The starting design is an 88-residue helical minibinder modeled against a lysozyme from Hyphomicrobiales.

Target sequence: MASKRAKAALASGLGLVALTATYLTAPWEGMENQAYYDKLGKVWTVCLGETKGVQKGDYYTDKQCREKLITRLENDFRQPLRKCIRTFDQAPIGVQASMLDLSYNIGTGAACKSTAARRMSDRQWRAACNAMTAFNRAGGKVVEGLKKRRELGDAQRIGELELCLAGL

Starting binder sequence: ERLSPRQARRLRRLLRRAAKYYAKKRTSFAYQFARAAAAIDDAAKGRSFDDLTPESLTPDALRRYADRQFRGSGLIRRIFDRLLREAQ

Co-folded model of the target and the binder:
């Protein structure tokens, strides 16, 4: 029932954004330390999709990529979530981390309009955790990787629901 | 100023191709482009979805849609804007 690895993550002493980056976002998104050219964006890209100031040949360490992710999660995801979910900061930290990672994956627009966001606004934390699992489809079909990220993860990576429920 | 039915179908197709391109490398991008394609399709058919309405199928309204939906991902917004220009 209660995940041992998720409880350990919550006990790590990390603040929300560092917790989310370390245990959810970076593991599931992957990181590209060597700059690469994104053909659709027509721009040099590194880490988890960073493009500002990135040039051909640039290399970023894991620590550098993690720091960029933390800054982006705070400014571009947590701040908007706090505006659309009035009670966001009142949620247990695992619930906050799960919603933050979800918003990174599906976008803040979809996250803010979600049933999960409404449940969080009503302070229904467990219901919010369960509602986040709805976002497991692409092209009308369940995608196993999305389902794992939303729910209980895999052998190496903690899932969003797993972390969300661990502190309730 | 509103996209023609042909332009809207082209934008939808370009968004679906972008979703397919990212499906196995950046699932967040794949998900968000697929959802945007669905929103465009609904709006073109007279339905509202994700705050995109039939009246908001103009380039300016679509850019505002992208700013709201893709906040925090400059790359996704950059790609969306390119696809919107390409569809016109």

Every structure and binding outcome here is a computed prediction, not a measurement.

From the binder's first helix, Tyr21 and Tyr22 lie against target Leu40, and Tyr22 hydrogen-bonds to target Asp38. In the second helix, Ser28 bonds to target Glu29 and Asn105, while Tyr31 and Gln32 rest on target Ile106. The binder's Asp51 pairs with target Lys113, and its fourth helix runs along target residues 40 to 43. Each mutant is made from, and compared with, the best design so far, called the incumbent.

Under R82K, predicted affinity holds about steady. In the binder's fourth helix, lysine lies against target Lys42 just as arginine does, so the meeting of two positive charges persists. The starting design remains the incumbent.

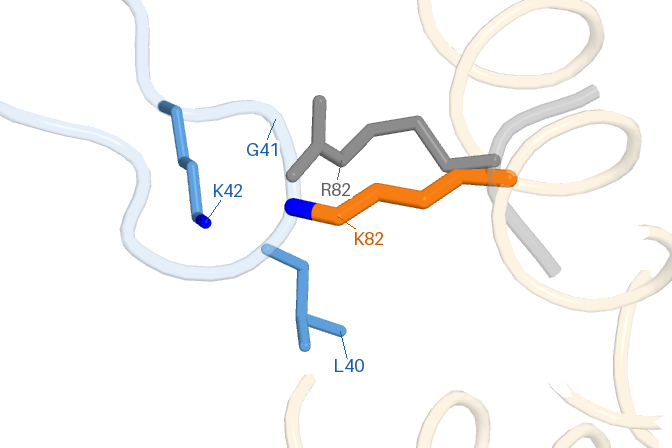
R82K beside target Leu40, Gly41 and Lys42, with the old side chain gray, the new one orange and target residues blue. Only one of the repeated predictions is pictured each time, with dashes for its possible hydrogen bonds; only those that persist from model to model count as bonds in the text.

The binder with R78T is predicted to roughly match the incumbent. Arg78, in the same helix, bonds to the backbone of target Gly41 and covers target Val43, whereas the shorter threonine only grazes Gly41. Those contacts seem dispensable, but the change is not kept.

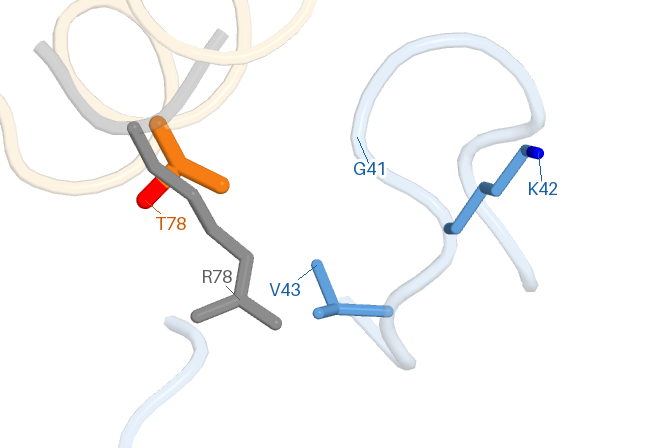
R78T near target Gly41, Lys42 and Val43.

R12I is modeled as an affinity-enhancing change and is carried forward. Neither side chain at this first-helix position makes lasting contact with the target. The binder's Arg78 gains a bond to the backbone of target Lys42, but the contacts do not explain how so distant a change helps.

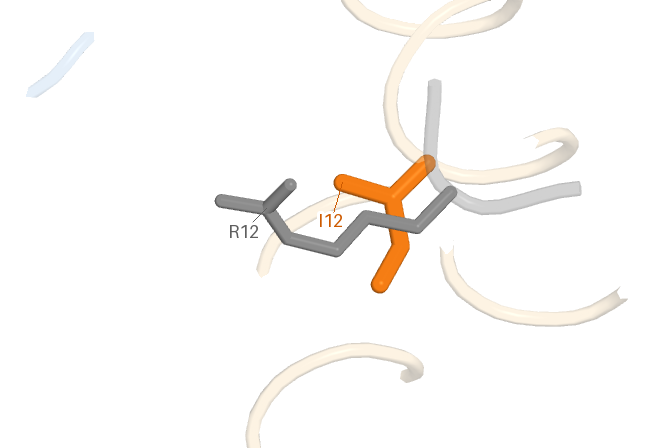
R12I, with no target residue close enough to be drawn.

For R78K, the prediction is a setback. Lysine gives up arginine's bonds to the backbone of target Gly41 and Lys42 and leaves the target surface. Threonine shed contacts here without cost, though in the earlier background, so lost contact alone is an incomplete explanation. Arg78 stays.

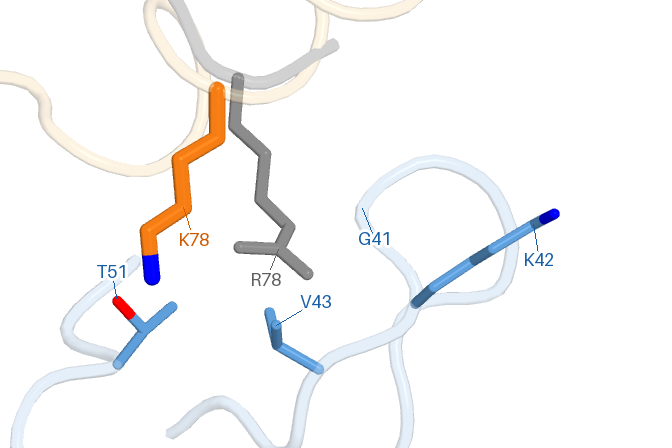
R78K near target Gly41, Lys42, Val43 and Thr51.

Under K25R and T27P, predicted affinity goes up, and both are kept. Where the binder's Lys25 only brushes target Glu29, arginine lies along target Tyr36 and forms a salt bridge with target Glu32. Proline trades threonine's hydrogen bond to target Arg149 for contact with target Glu29. It sits at the start of the binder's second helix, where its rigid ring is easily accommodated. Either change could supply the gain.

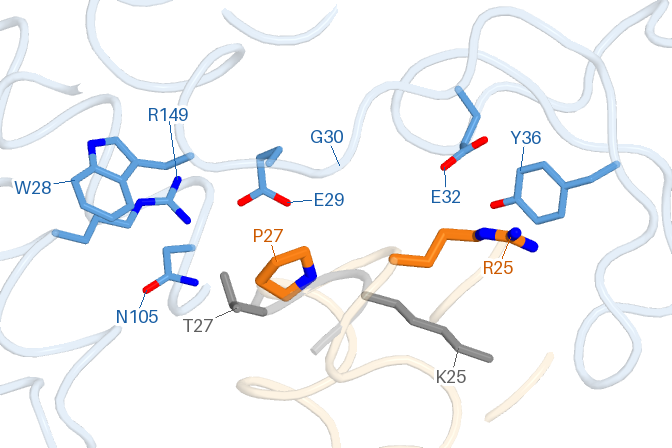
K25R and T27P near target Glu29, Glu32, Tyr36 and Arg149.

The binder with R26Q and Y31T is expected to outbind the incumbent and takes its place. In the incumbent's first loop, Arg26 reaches target Leu48 and the backbone of target Gly30 and Cys47; glutamine instead bonds to target Tyr36. Threonine gives up tyrosine's contact with target Leu146, stays against target Ile106 and bonds to target Asn105. Compact polar groups may suit these polar partners, although the two contributions cannot be separated.

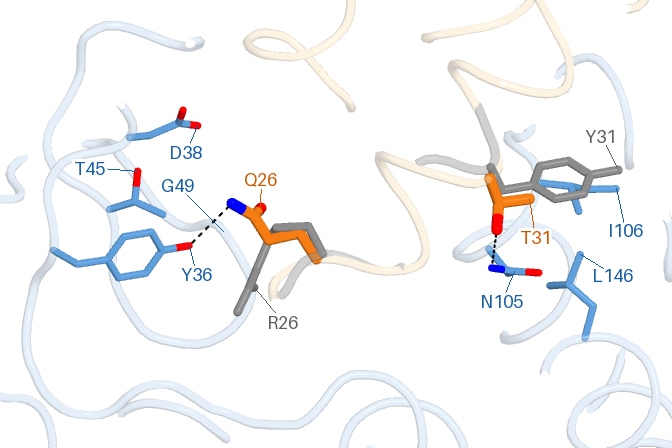
R26Q and Y31T near target Tyr36, Asn105, Ile106 and Leu146.

Y21Q with Y22R is computed to reduce affinity and is dropped. Both binder tyrosines cover target Leu40 and bond to target Asp38, and Tyr21 also bonds to the backbone of target Lys39. Glutamine scarcely reaches Leu40, while arginine offers only a salt bridge to Asp38. A charge pair apparently cannot replace rings that both shelter a leucine and donate hydrogen bonds.

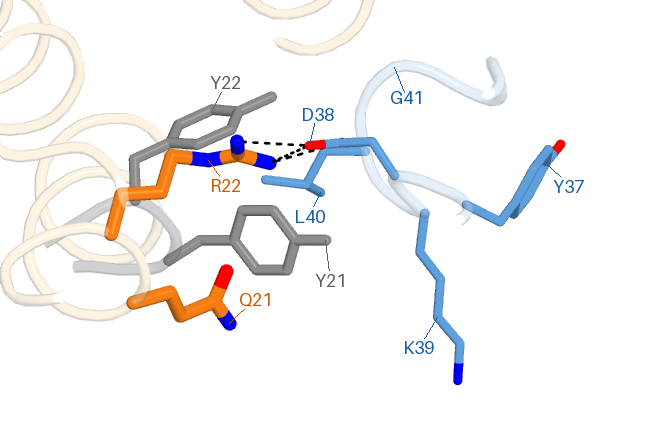
Y21Q and Y22R near target Asp38, Lys39 and Leu40.

R25K with Q32M is a predicted setback, and neither is kept. Lysine preserves the contact with target Tyr36. Methionine still touches target Ile106 but cannot make glutamine's hydrogen bond to the backbone of target Tyr104. That loss is a plausible cause, though the binder's third helix also loses bonds to the target backbone.

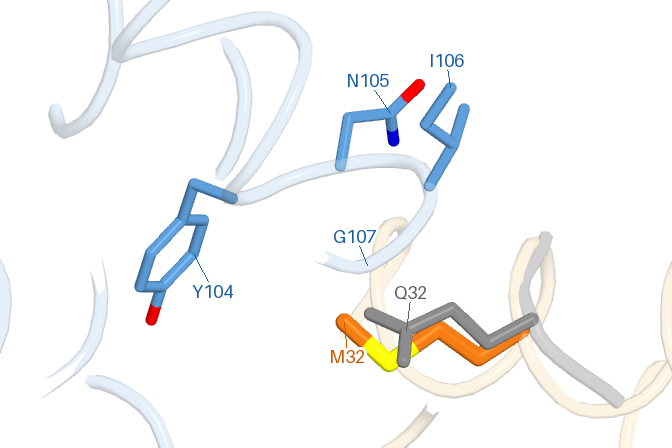
Q32M beside target Tyr104, Asn105, Ile106 and Gly107.

Under R25D, Q69N and R71T, modeled affinity goes down, so the incumbent stands. Aspartate leaves target Tyr36 and brings negative charge to an acidic neighborhood. In the binder's third helix, asparagine seems too short to keep glutamine's bonds to the backbone of target Ile106 and Ala110. Threonine exchanges contact with target Pro80 for a bond to target Thr108. No single change can be blamed.

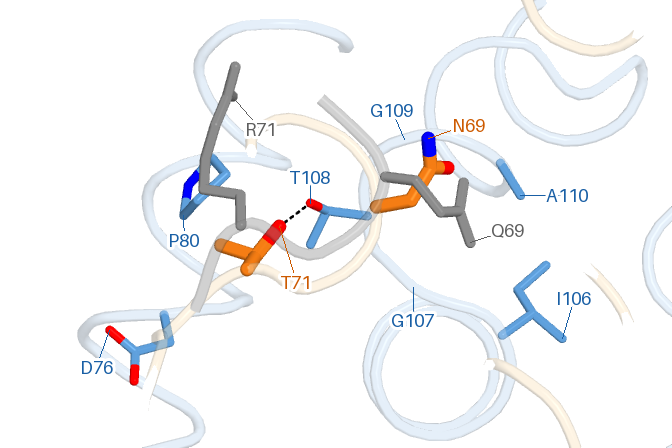
Q69N and R71T near target Pro80, Ile106, Thr108 and Ala110.

The binder with Y22A and Q32V is predicted to fall far short of the incumbent and is discarded. Alanine abandons target Asp38 and Leu40. Valine, like methionine, touches target Ile106 without bonding to the backbone of target Tyr104. Weakening two separate anchors at once may account for the size of the loss.

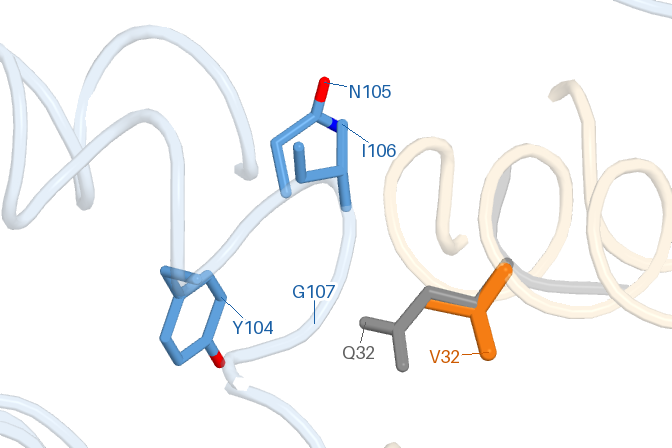
Q32V beside target Tyr104, Asn105, Ile106 and Gly107.

A18V with Q32H is computed to reduce affinity sharply, and it too is discarded. Valine adds contact between the binder's first helix and target Leu40. Histidine, however, turns from target Tyr104 and Ile106 toward target Glu29 and Asn105. The whole binder shifts, and its Tyr21 loses its hydrogen bonds. All these replacements of Gln32 forfeit the Tyr104 bond, which suggests that it matters, although each comes with another change.

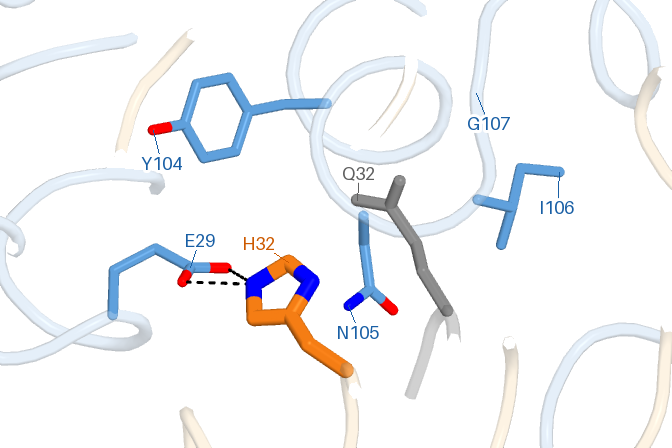
Q32H near target Glu29, Tyr104, Asn105 and Ile106.

For R25Q, the prediction is a roughly neutral change, and arginine stays. Glutamine loses the contact with target Tyr36 at no evident cost. This suggests that the binder's Arg25 contributes little here, and that its partner T27P may have mattered more in the earlier gain.

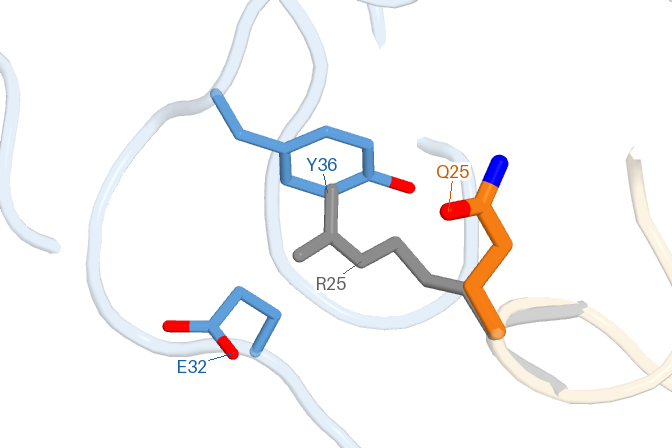
R25Q near target Glu32 and Tyr36.

Under P27N, predicted affinity goes down. Proline rests against target Glu29, whereas asparagine only skims that residue and nearby target side chains, including Trp28 and Arg149. Proline probably provides a closer fit and a firmer start to the helix, and it is retained.

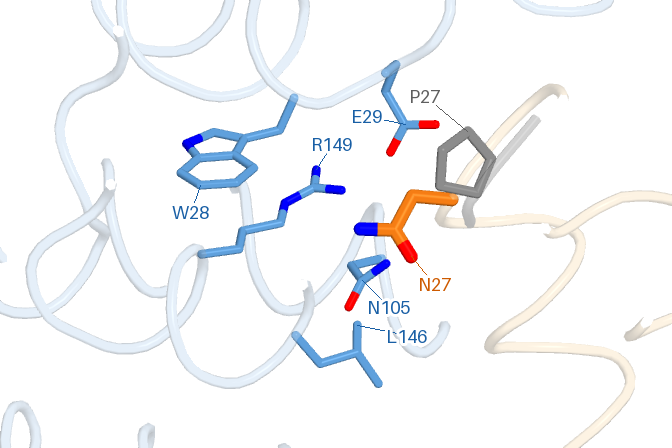
P27N among target Trp28, Glu29, Asn105, Leu146 and Arg149.

The binder with A38D is expected to outbind the incumbent and replaces it. Alanine at this second-helix position makes no lasting contact. Aspartate reaches target Ala138 and bonds to the backbone of target Gly139. A carboxylate is a good acceptor for an exposed backbone amide, so this new hold on a target loop is the likely benefit.

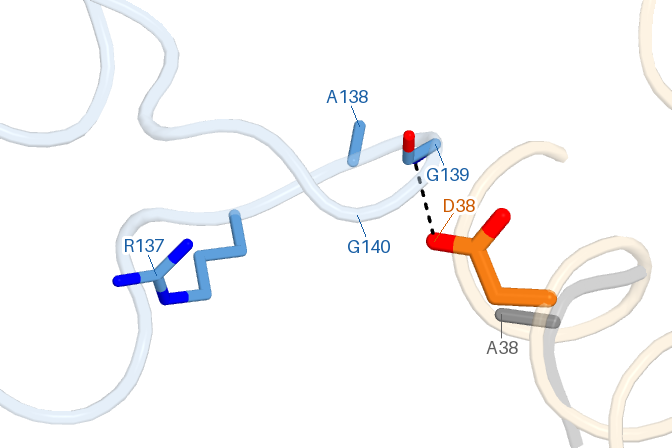
A38D beside target Arg137, Ala138, Gly139 and Gly140.

K24Q, Q69R and I79V together are modeled as affinity-reducing and are not kept. Position 24 of the binder loses only a glancing contact with target Gly30. Arginine keeps glutamine's bond to the backbone of target Ile106 but not that to Ala110. The smaller valine still touches target Leu40 but no longer Gly41. Several modest losses may add up.

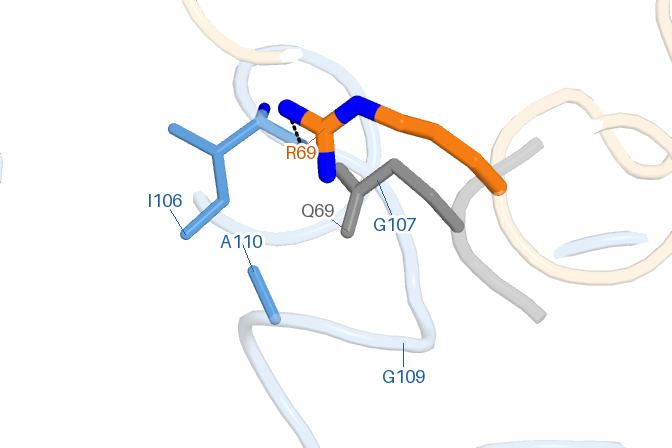
Q69R near target Ile106, Gly107, Gly109 and Ala110.

For D51E with R68A, the prediction is about neutral, leaving the incumbent in place. Glutamate preserves the salt bridge to target Lys113, so charge seems to matter more than length at this binder loop position. Arginine and alanine at position 68 both merely brush target Gly109.

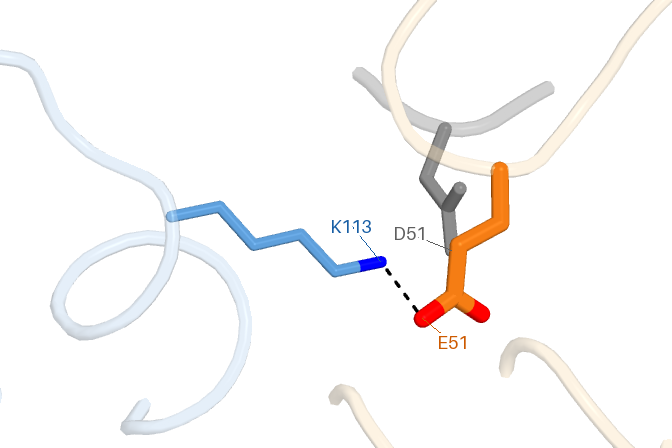
D51E beside target Lys113.

Under R68D, G72D and S73R, predicted affinity goes up, and all three are kept. The binder's Asp68 joins Asp51 in pairing with target Lys113. Its Asp72 replaces glycine's backbone bond to target Arg72 with contact against target Phe77 and bonds to both the backbone and side chain of target Thr108. Where serine hardly reaches the target, Arg73 bonds to target Tyr104, although it lies against the like-charged target Arg72. The new polar contacts plausibly outweigh that repulsion, but the credit belongs to the set.

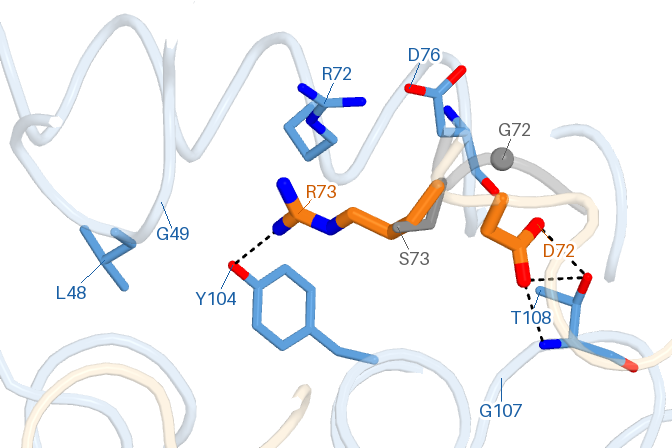
G72D and S73R near target Arg72, Asp76, Tyr104 and Thr108.

This mutant is the best design overall, with a confidently modeled interface and far stronger predicted binding than the start. It carries R12I, K25R, R26Q, T27P, Y31T, A38D, R68D, G72D and S73R.

Final binder sequence: ERLSPRQARRLIRLLRRAAKYYAKRQPSFATQFARAADAIDDAAKGRSFDDLTPESLTPDALRRYADDQFRDRGLIRRIFDRLLREAQ

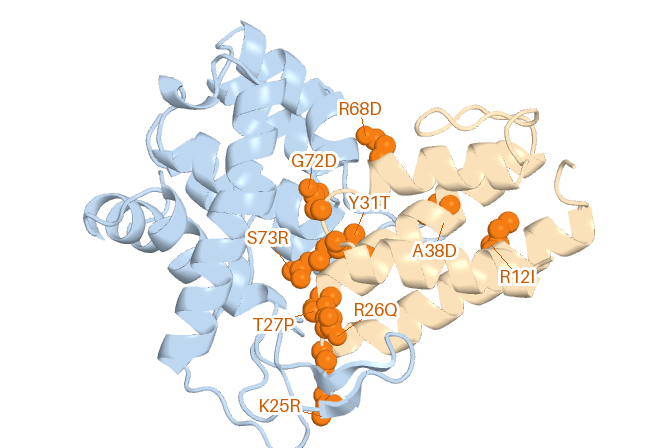
The final complex, with the target pale blue, the binder pale orange and side chains that differ from the start as orange spheres.

The predictions favor a binder that covers target Leu40 while supplying hydrogen bonds along target residues 104 to 108. Tyrosines at binder positions 21 and 22 serve the first patch, supported by Ile79. Ser28, Thr31 and Gln32 serve the second with compact polar side chains, behind a proline at position 27. Around this core, the models favor Gln26 facing target Tyr36, Gln69 near target Ile106, and acidic side chains at position 38 for the target's Gly139 backbone, at 51 and 68 for its Lys113, and at 72 for its Thr108, with Arg73 alongside. Ile12 is favored for reasons the contacts leave open.

Binder positions 25 and 82 tolerate some substitution, as does 78, though not to lysine. The predictions argue against removing the paired tyrosines, exchanging Pro27 for asparagine, or giving position 32 a side chain that cannot keep its hydrogen bond to the target backbone. Because many changes come in groups, the evidence for individual residues is firmest at positions 12, 27 and 38.